The target is an HNH nuclease domain-containing protein from Saccharothrix.

Target sequence: MGVLDVVTWDAAEFAYLRPVAEAPCALCGRVFPVGLLVAAHIKRRAVCDDDERNDLRNVAMLACSFGCDRLFELGHITVDDDGAVLVASTGGSLDPHLEHLKGRVTDAFHERSAGYFRWHRRTVFRGRTGGSVGGIR

Starting minibinder sequence: SRELVRILRELGRKMETFYLAQLGLGNPDLEKMAEEFFELYNEIEDRFVGSEEEDEEEEEEFAEAIRELRKKAREVMEKAREVLEALRQ

In silico complex, binder last:
Amino acid sequence: MGVLDVVTWDAAEFAYLRPVAEAPCALCGRVFPVGLLVAAHIKRRAVCDDDERNDLRNVAMLACSFGCDRLFELGHITVDDDGAVLVASTGGSLDPHLEHLKGRVTDAFHERSAGYFRWHRRTVFRGRTGGSVGGIR
Amino acid sequence: SRELVRILRELGRKMETFYLAQLGLGNPDLEKMAEEFFELYNEIEDRFVGSEEEDEEEEEEFAEAIRELRKKAREVMEKAREVLEALRQ
């Protein structure tokens, strides 16, 4: 009975529990109903220690399901040390879609989240990261 | 069981989205209750996910732990409803 109860638990029980109306996507800035946003982990939960997993306010951000969450997760975009969206130009079909995001400053970047974005830039982002010392171009 | 892990993960993802969305309400009691949910979630995940033994007793224990977690989620959502209704007046 216990396993069956858990398996058959009605997901509709959660559908009505999203009482907040709308919120902005941290990456594109557009406002969506909360049902169209996800908690996008900046540093992947699987590699977070206990303190980082409990730092949900800073380790994750709301991102829309209309591209931004997947683009960030797959490393097509990231956020630099100034809080601006960086794009990994491919010279291909994604470039026009990425241009709308390029350079947008996000409030998800701040002193408590900066380390998580640095991890993302170093580990997930497909493009070249800035901040080279002594090198030009 | 893979099904129980999937159920646990889905519950976790929904509650993470809720947590981030509710921060704008500025209610410390609600935020604390949500954090208690995640403490329990993490404990269940650490105890049961990735376990090599999948016998009948361990699976029933995992299912019971998920049932307790769902009850906690309901309590958080009931509190959220109360907070929102109080703001409506």

Each substitution's effect is inferred from a modelled interface, so structures and outcomes alike are computed rather than measured.

The first variant carries D46N, R74K and L84F, and computed binding hardly changes. Binder N46 escapes the like charge of target D50 but gives up a salt bridge with target R53, changes that may cancel. Binder K74 still pairs with target E13, and F84 rests on target P19 as leucine did. The starting design remains the template, the design on which further substitutions are made.

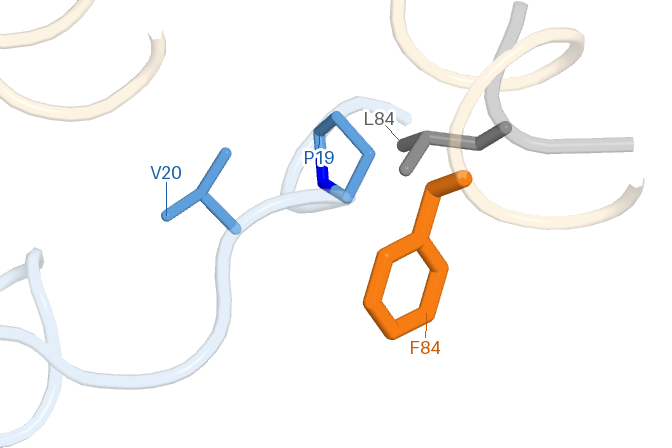
Binder L84F beside target P19 and V20, with the old side chain gray, the new one orange and target residues blue. In every panel, a dashed line is a polar contact in that particular model; the description keeps to bonds found in a majority of the models.

Next come L4Y, L23Q and F38K, predicted to be very damaging. Binder Y4 reaches target V3 as well as V6. Binder Q23 trades packing against target R57 for a hydrogen bond, while K38 leaves target L56 to bond with the backbone of target N54. These polar contacts may be poor compensation for the lost nonpolar ones.

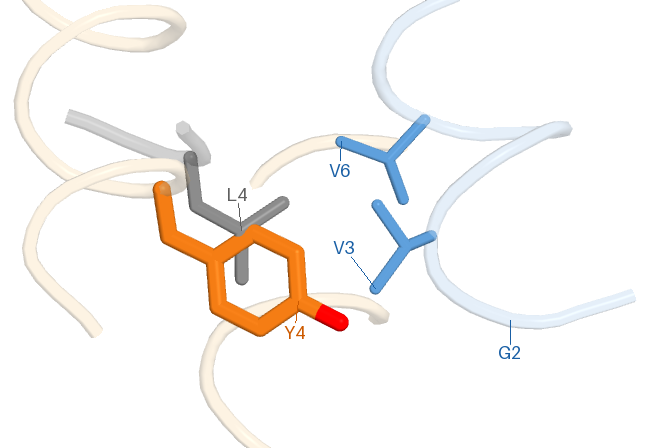
Binder L4Y with target G2, V3 and V6.

With F38V and M77Q, computed binding goes up. The smaller binder V38 still meets target L56, which binder L20 now reaches too. Binder Q77 keeps methionine's contact with target L17 and adds a hydrogen bond to the backbone of target E13. Either substitution could be responsible, and both enter the template.

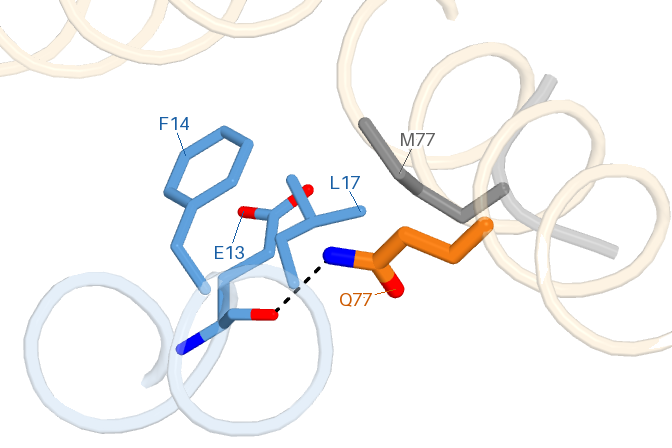
Binder M77Q with target E13, F14 and L17.

The calculation strongly disfavors the next set, E16V, A21S and I66P. Binder V16 stays against target L56 but cannot form glutamate's salt bridge with target R45. Binder S21 only grazes target V34, and P66 loses hold of target V6. The binder also shifts on the target. Both the missing charge and a proline within the third helix are plausible causes.

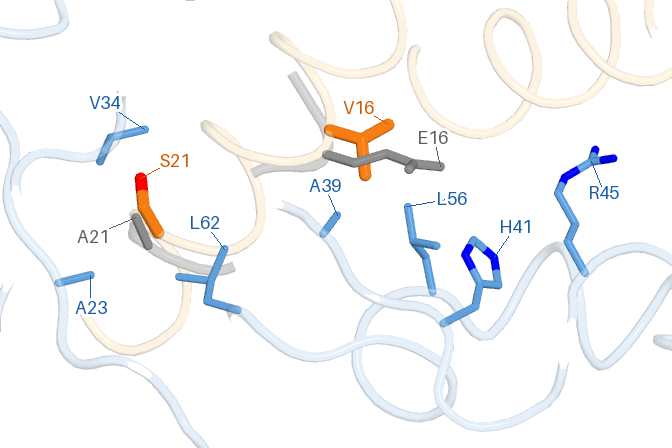
Binder E16V and A21S with target A23, V34, H41, R45 and L56.

M15V with R67E is expected to hurt. Binder M15 has only a glancing contact with target L17 to lose. Binder R67, however, lies against target M1 and V6 and hydrogen-bonds to the M1 backbone, whereas E67 makes no lasting contact. That makes position 67 the likelier cause, and new packing by binder F62 and L69 does not make up the difference.

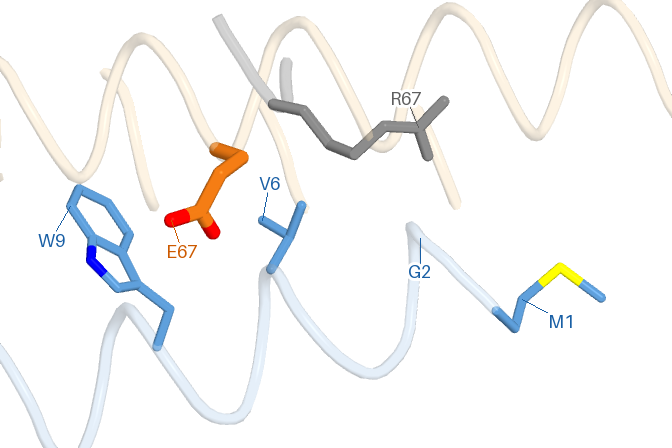
Binder R67E with target M1, G2, V6 and W9.

E10W, Y41L and E45D together bring computed binding down. Binder position 10 has no steady partner before or after, and D45 preserves the salt bridge with target R45. The clearest loss is the packing of binder Y41 against that arginine, which leucine does not reproduce.

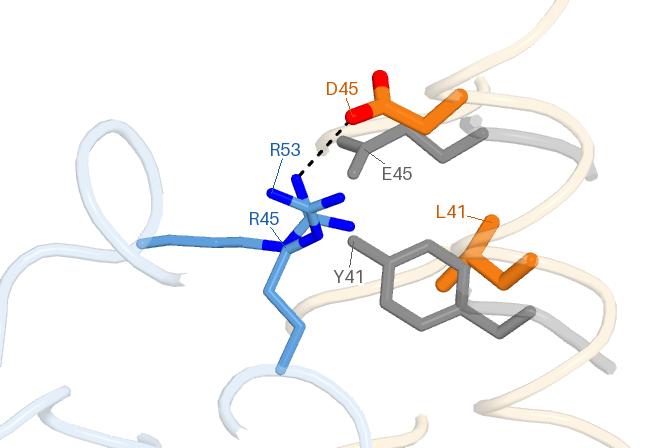
Binder E45D and Y41L with target R45 and R53.

For M15W, E59Y and R67L, computed binding falls steeply. The two new aromatic rings only brush the target. Binder L67 sits against target V6 and V7 but cannot donate arginine's hydrogen bond to the target backbone. Elsewhere, binder E16 loses its salt bridge with target R45 and binder V38 leaves target L56, so the damage may be partly indirect.

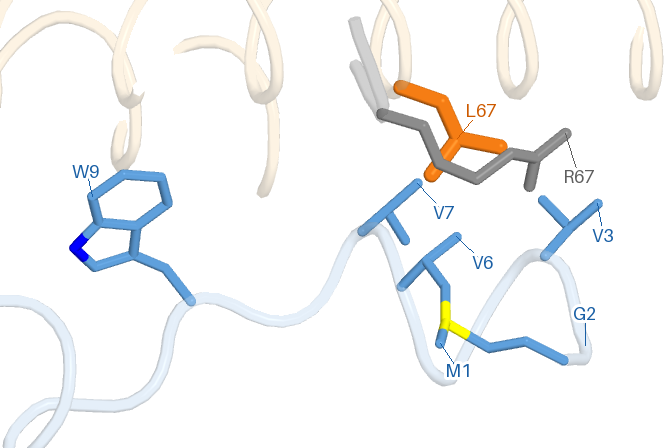
Binder R67L with target M1, G2, V6 and V7.

The combination R9W, V38R and Y41Q is strongly disfavored by the calculation. Binder W9 and Q41 merely skim target R45, where Y41 had packed. Binder R38 still contacts target L56 but brings a charge to a nonpolar neighbor. Together with the earlier lysine variant, this suggests that positive charge is unwelcome at binder position 38, though neither variant isolates it.

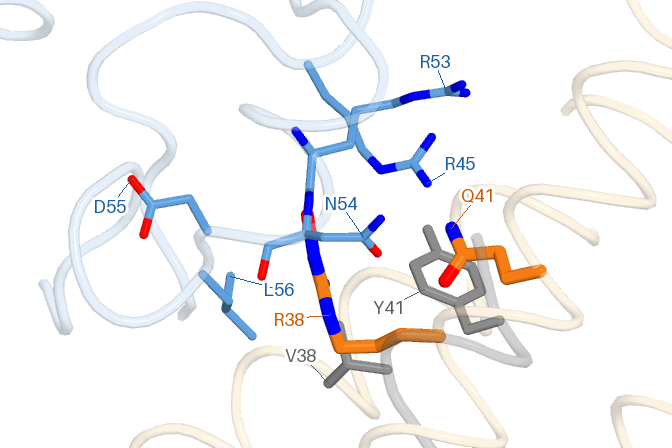
Binder V38R and Y41Q with target R45, R53, N54 and L56.

L11F, T17V and I66L are predicted to be advantageous. Binder F11 keeps target F14, binder L66 keeps target V6, and both now also reach target W9. Binder V17 gives up threonine's hydrogen bond to the backbone of target A39 while staying against target V38, and binder E16 settles against target A39 and H41. Fuller nonpolar packing probably explains the gain, and all three substitutions join the template.

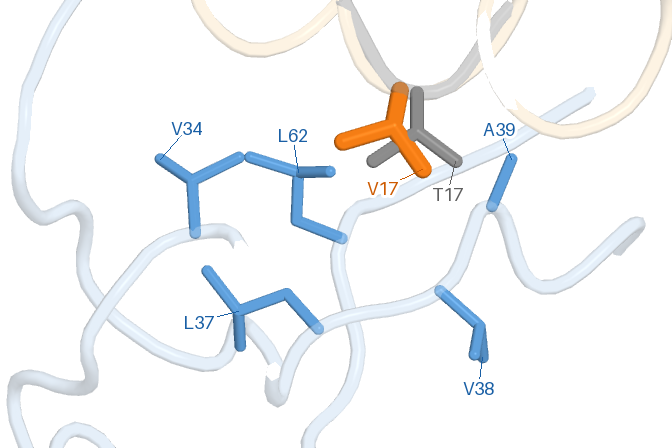
Binder T17V with target V34, L37, V38, A39 and L62.

On this template, N42W and E59W send computed binding sharply down. Binder N42 hydrogen-bonds to target R45, N54 and the backbone of R53, whereas tryptophan simply leans on N54. Binder W59 gains target V3, but binder L4 and I7 lose packing in that region. The loss of asparagine's polar network is a likely contributor.

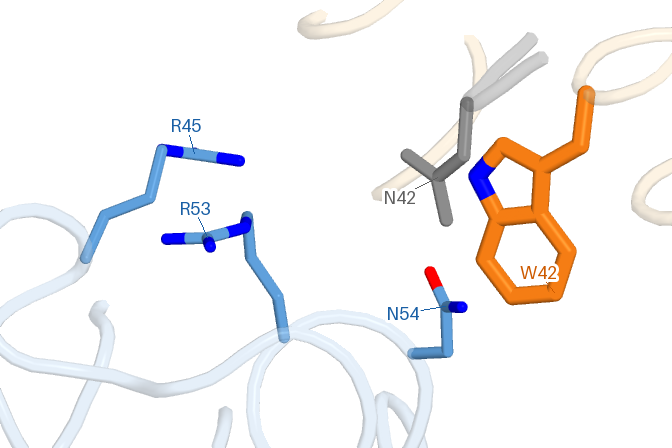
Binder N42W with target R45, R53 and N54.

E39D with R67A is expected to hurt badly. Binder position 39 is at the edge of contact with target N54 either way. Alanine, however, removes everything binder R67 offers in this template: a hydrogen bond to the backbone of target G2, a salt bridge with D5, and packing against V6 and W9. Arginine appears to suit this site because it combines a long nonpolar stem with a charged tip.

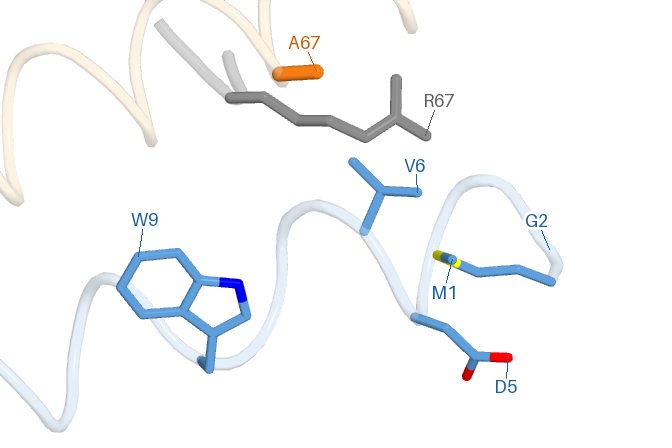
Binder R67A with target G2, D5, V6 and W9.

E39Y, D46Y and L66W are predicted to be tolerated, with no clear gain. Binder Y39 rests on target N54, and Y46 sheds both the repulsion from target D50 and the salt bridge with R53. Binder W66 exchanges target V6 and W9 for V7, D10 and A11, hydrogen-bonding to D10. The binder repositions, apparently trading old contacts for comparable ones, and the template stays as it is.

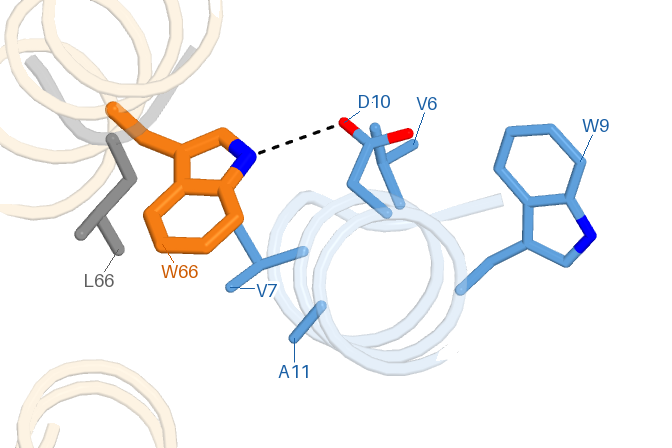
Binder L66W with target V6, V7, W9, D10 and A11.

A21Y and F37V leave computed binding about level. Binder Y21 reaches target A21 and V34 in place of P19, while binder V37 loses phenylalanine's contact with target L17. A gain may offset a loss, or neither may matter much. Neither substitution is carried forward.

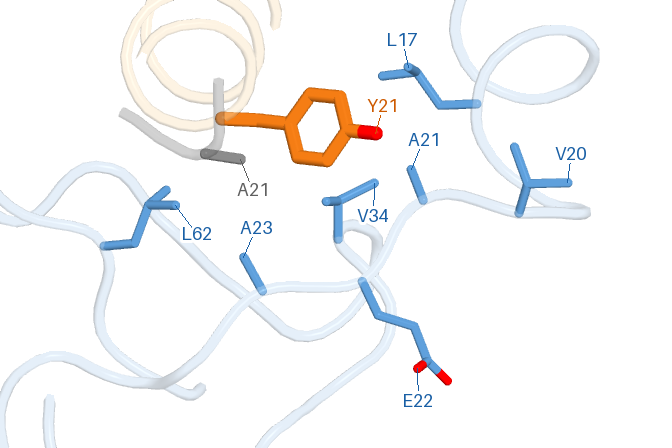
Binder A21Y with target L17, V20, A21 and V34.

The pair E16Y and Y41W is predicted to be highly damaging. Binder Y16 fits against target A39, L56 and A60 and bonds to the L56 backbone, but forfeits the salt bridge with target R45 and the hydrogen bond to H41. Binder position 41 now only grazes target R45, whichever ring it carries. As with the earlier valine, packing seems unable to replace glutamate's polar interactions.

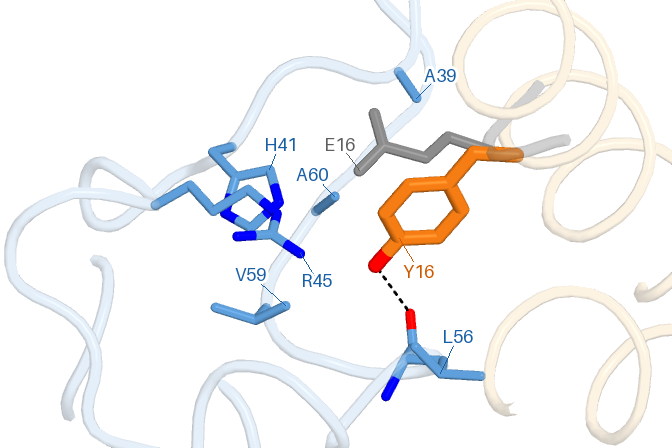
Binder E16Y with target A39, H41, R45, L56 and A60.

With V17M, E35L and N42H, computed binding goes down. Binder M17 spreads across target L17, V34, L37, V38 and L62, but neighboring binder E16 and F18 lose packing. Binder L35 drops a salt bridge with target R57, and H42 keeps hydrogen bonds to target R45 and N54 but not to the R53 backbone. More contacts at one position need not mean a better interface overall.

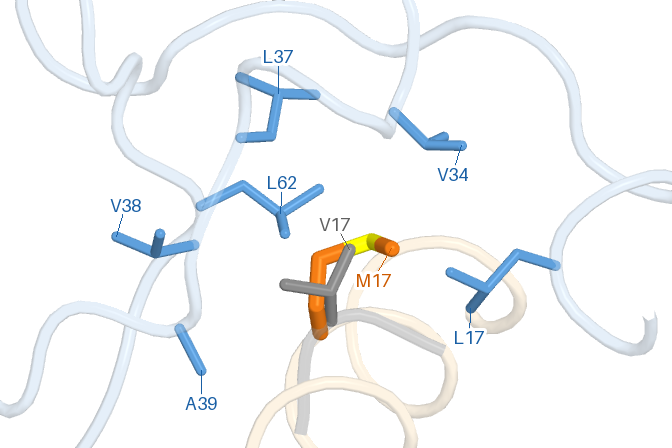
Binder V17M with target L17, V34, L37, V38 and L62.

L66I with R70E is disfavored by the calculation. Returning binder position 66 to isoleucine retains target V6 but loses W9. Binder E70 still touches target W9, yet can no longer pair with target E13, whose charge it now shares. Either loss could account for the decline.

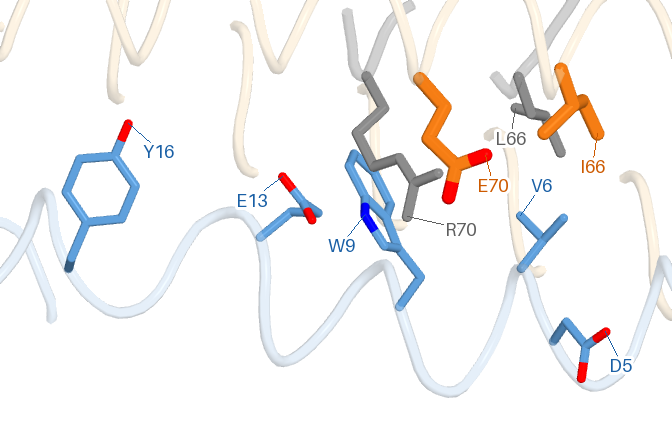
Binder R70E and L66I with target V6, W9 and E13.

The best design overall carries L11F, T17V, F38V, I66L and M77Q. Its computed binding is far above that of the start, and its interface is predicted with confidence.

Final sequence: SRELVRILREFGRKMEVFYLAQLGLGNPDLEKMAEEFVELYNEIEDRFVGSEEEDEEEEEEFAEALRELRKKAREVQEKAREVLEALRQ

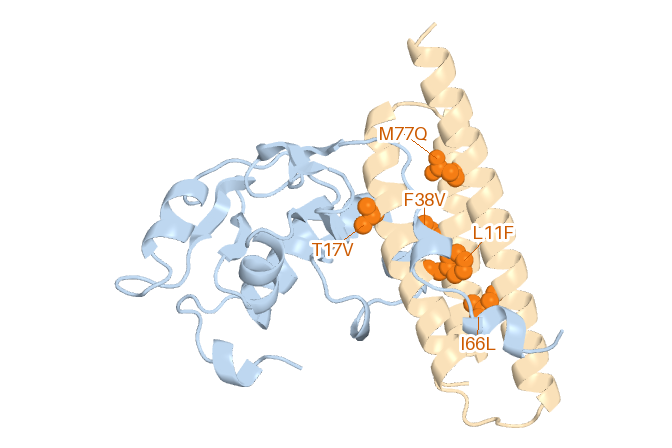
The whole final complex, with the target pale blue, the binder pale orange and side chains that differ from the start as orange spheres.

Because substitutions always come in groups here, preferences at single positions are inferences. The predictions favor nonpolar cover for target V6, W9 and F14, supplied by binder I7, F11 and L66. They also favor a compact valine at binder position 17 against target V38, alongside the unvaried binder L20 on target A39, A60, M61 and L62. The favored design has a small nonpolar residue at binder position 38, and a glutamine at 77 that both packs against target L17 and hydrogen-bonds to nearby backbone.

Around this packing, the predictions favor specific polar partners: binder E16 for target H41 and R45, binder N42 for target R45, R53 and N54, and binder R67 for target G2 and D5. Every variant that replaces one of these fares worse, as does every variant that replaces binder Y41. Binder E35 and R70, opposite target R57 and E13, also appear worth keeping, on thinner evidence. Binder positions 46, 74 and 84 accept the replacements tried. What the predictions argue against is trading the polar anchors for bulk or nonpolar contact, reversing the charge at binder position 67 or 70, putting positive charge at 38, or placing proline in the helix at 66.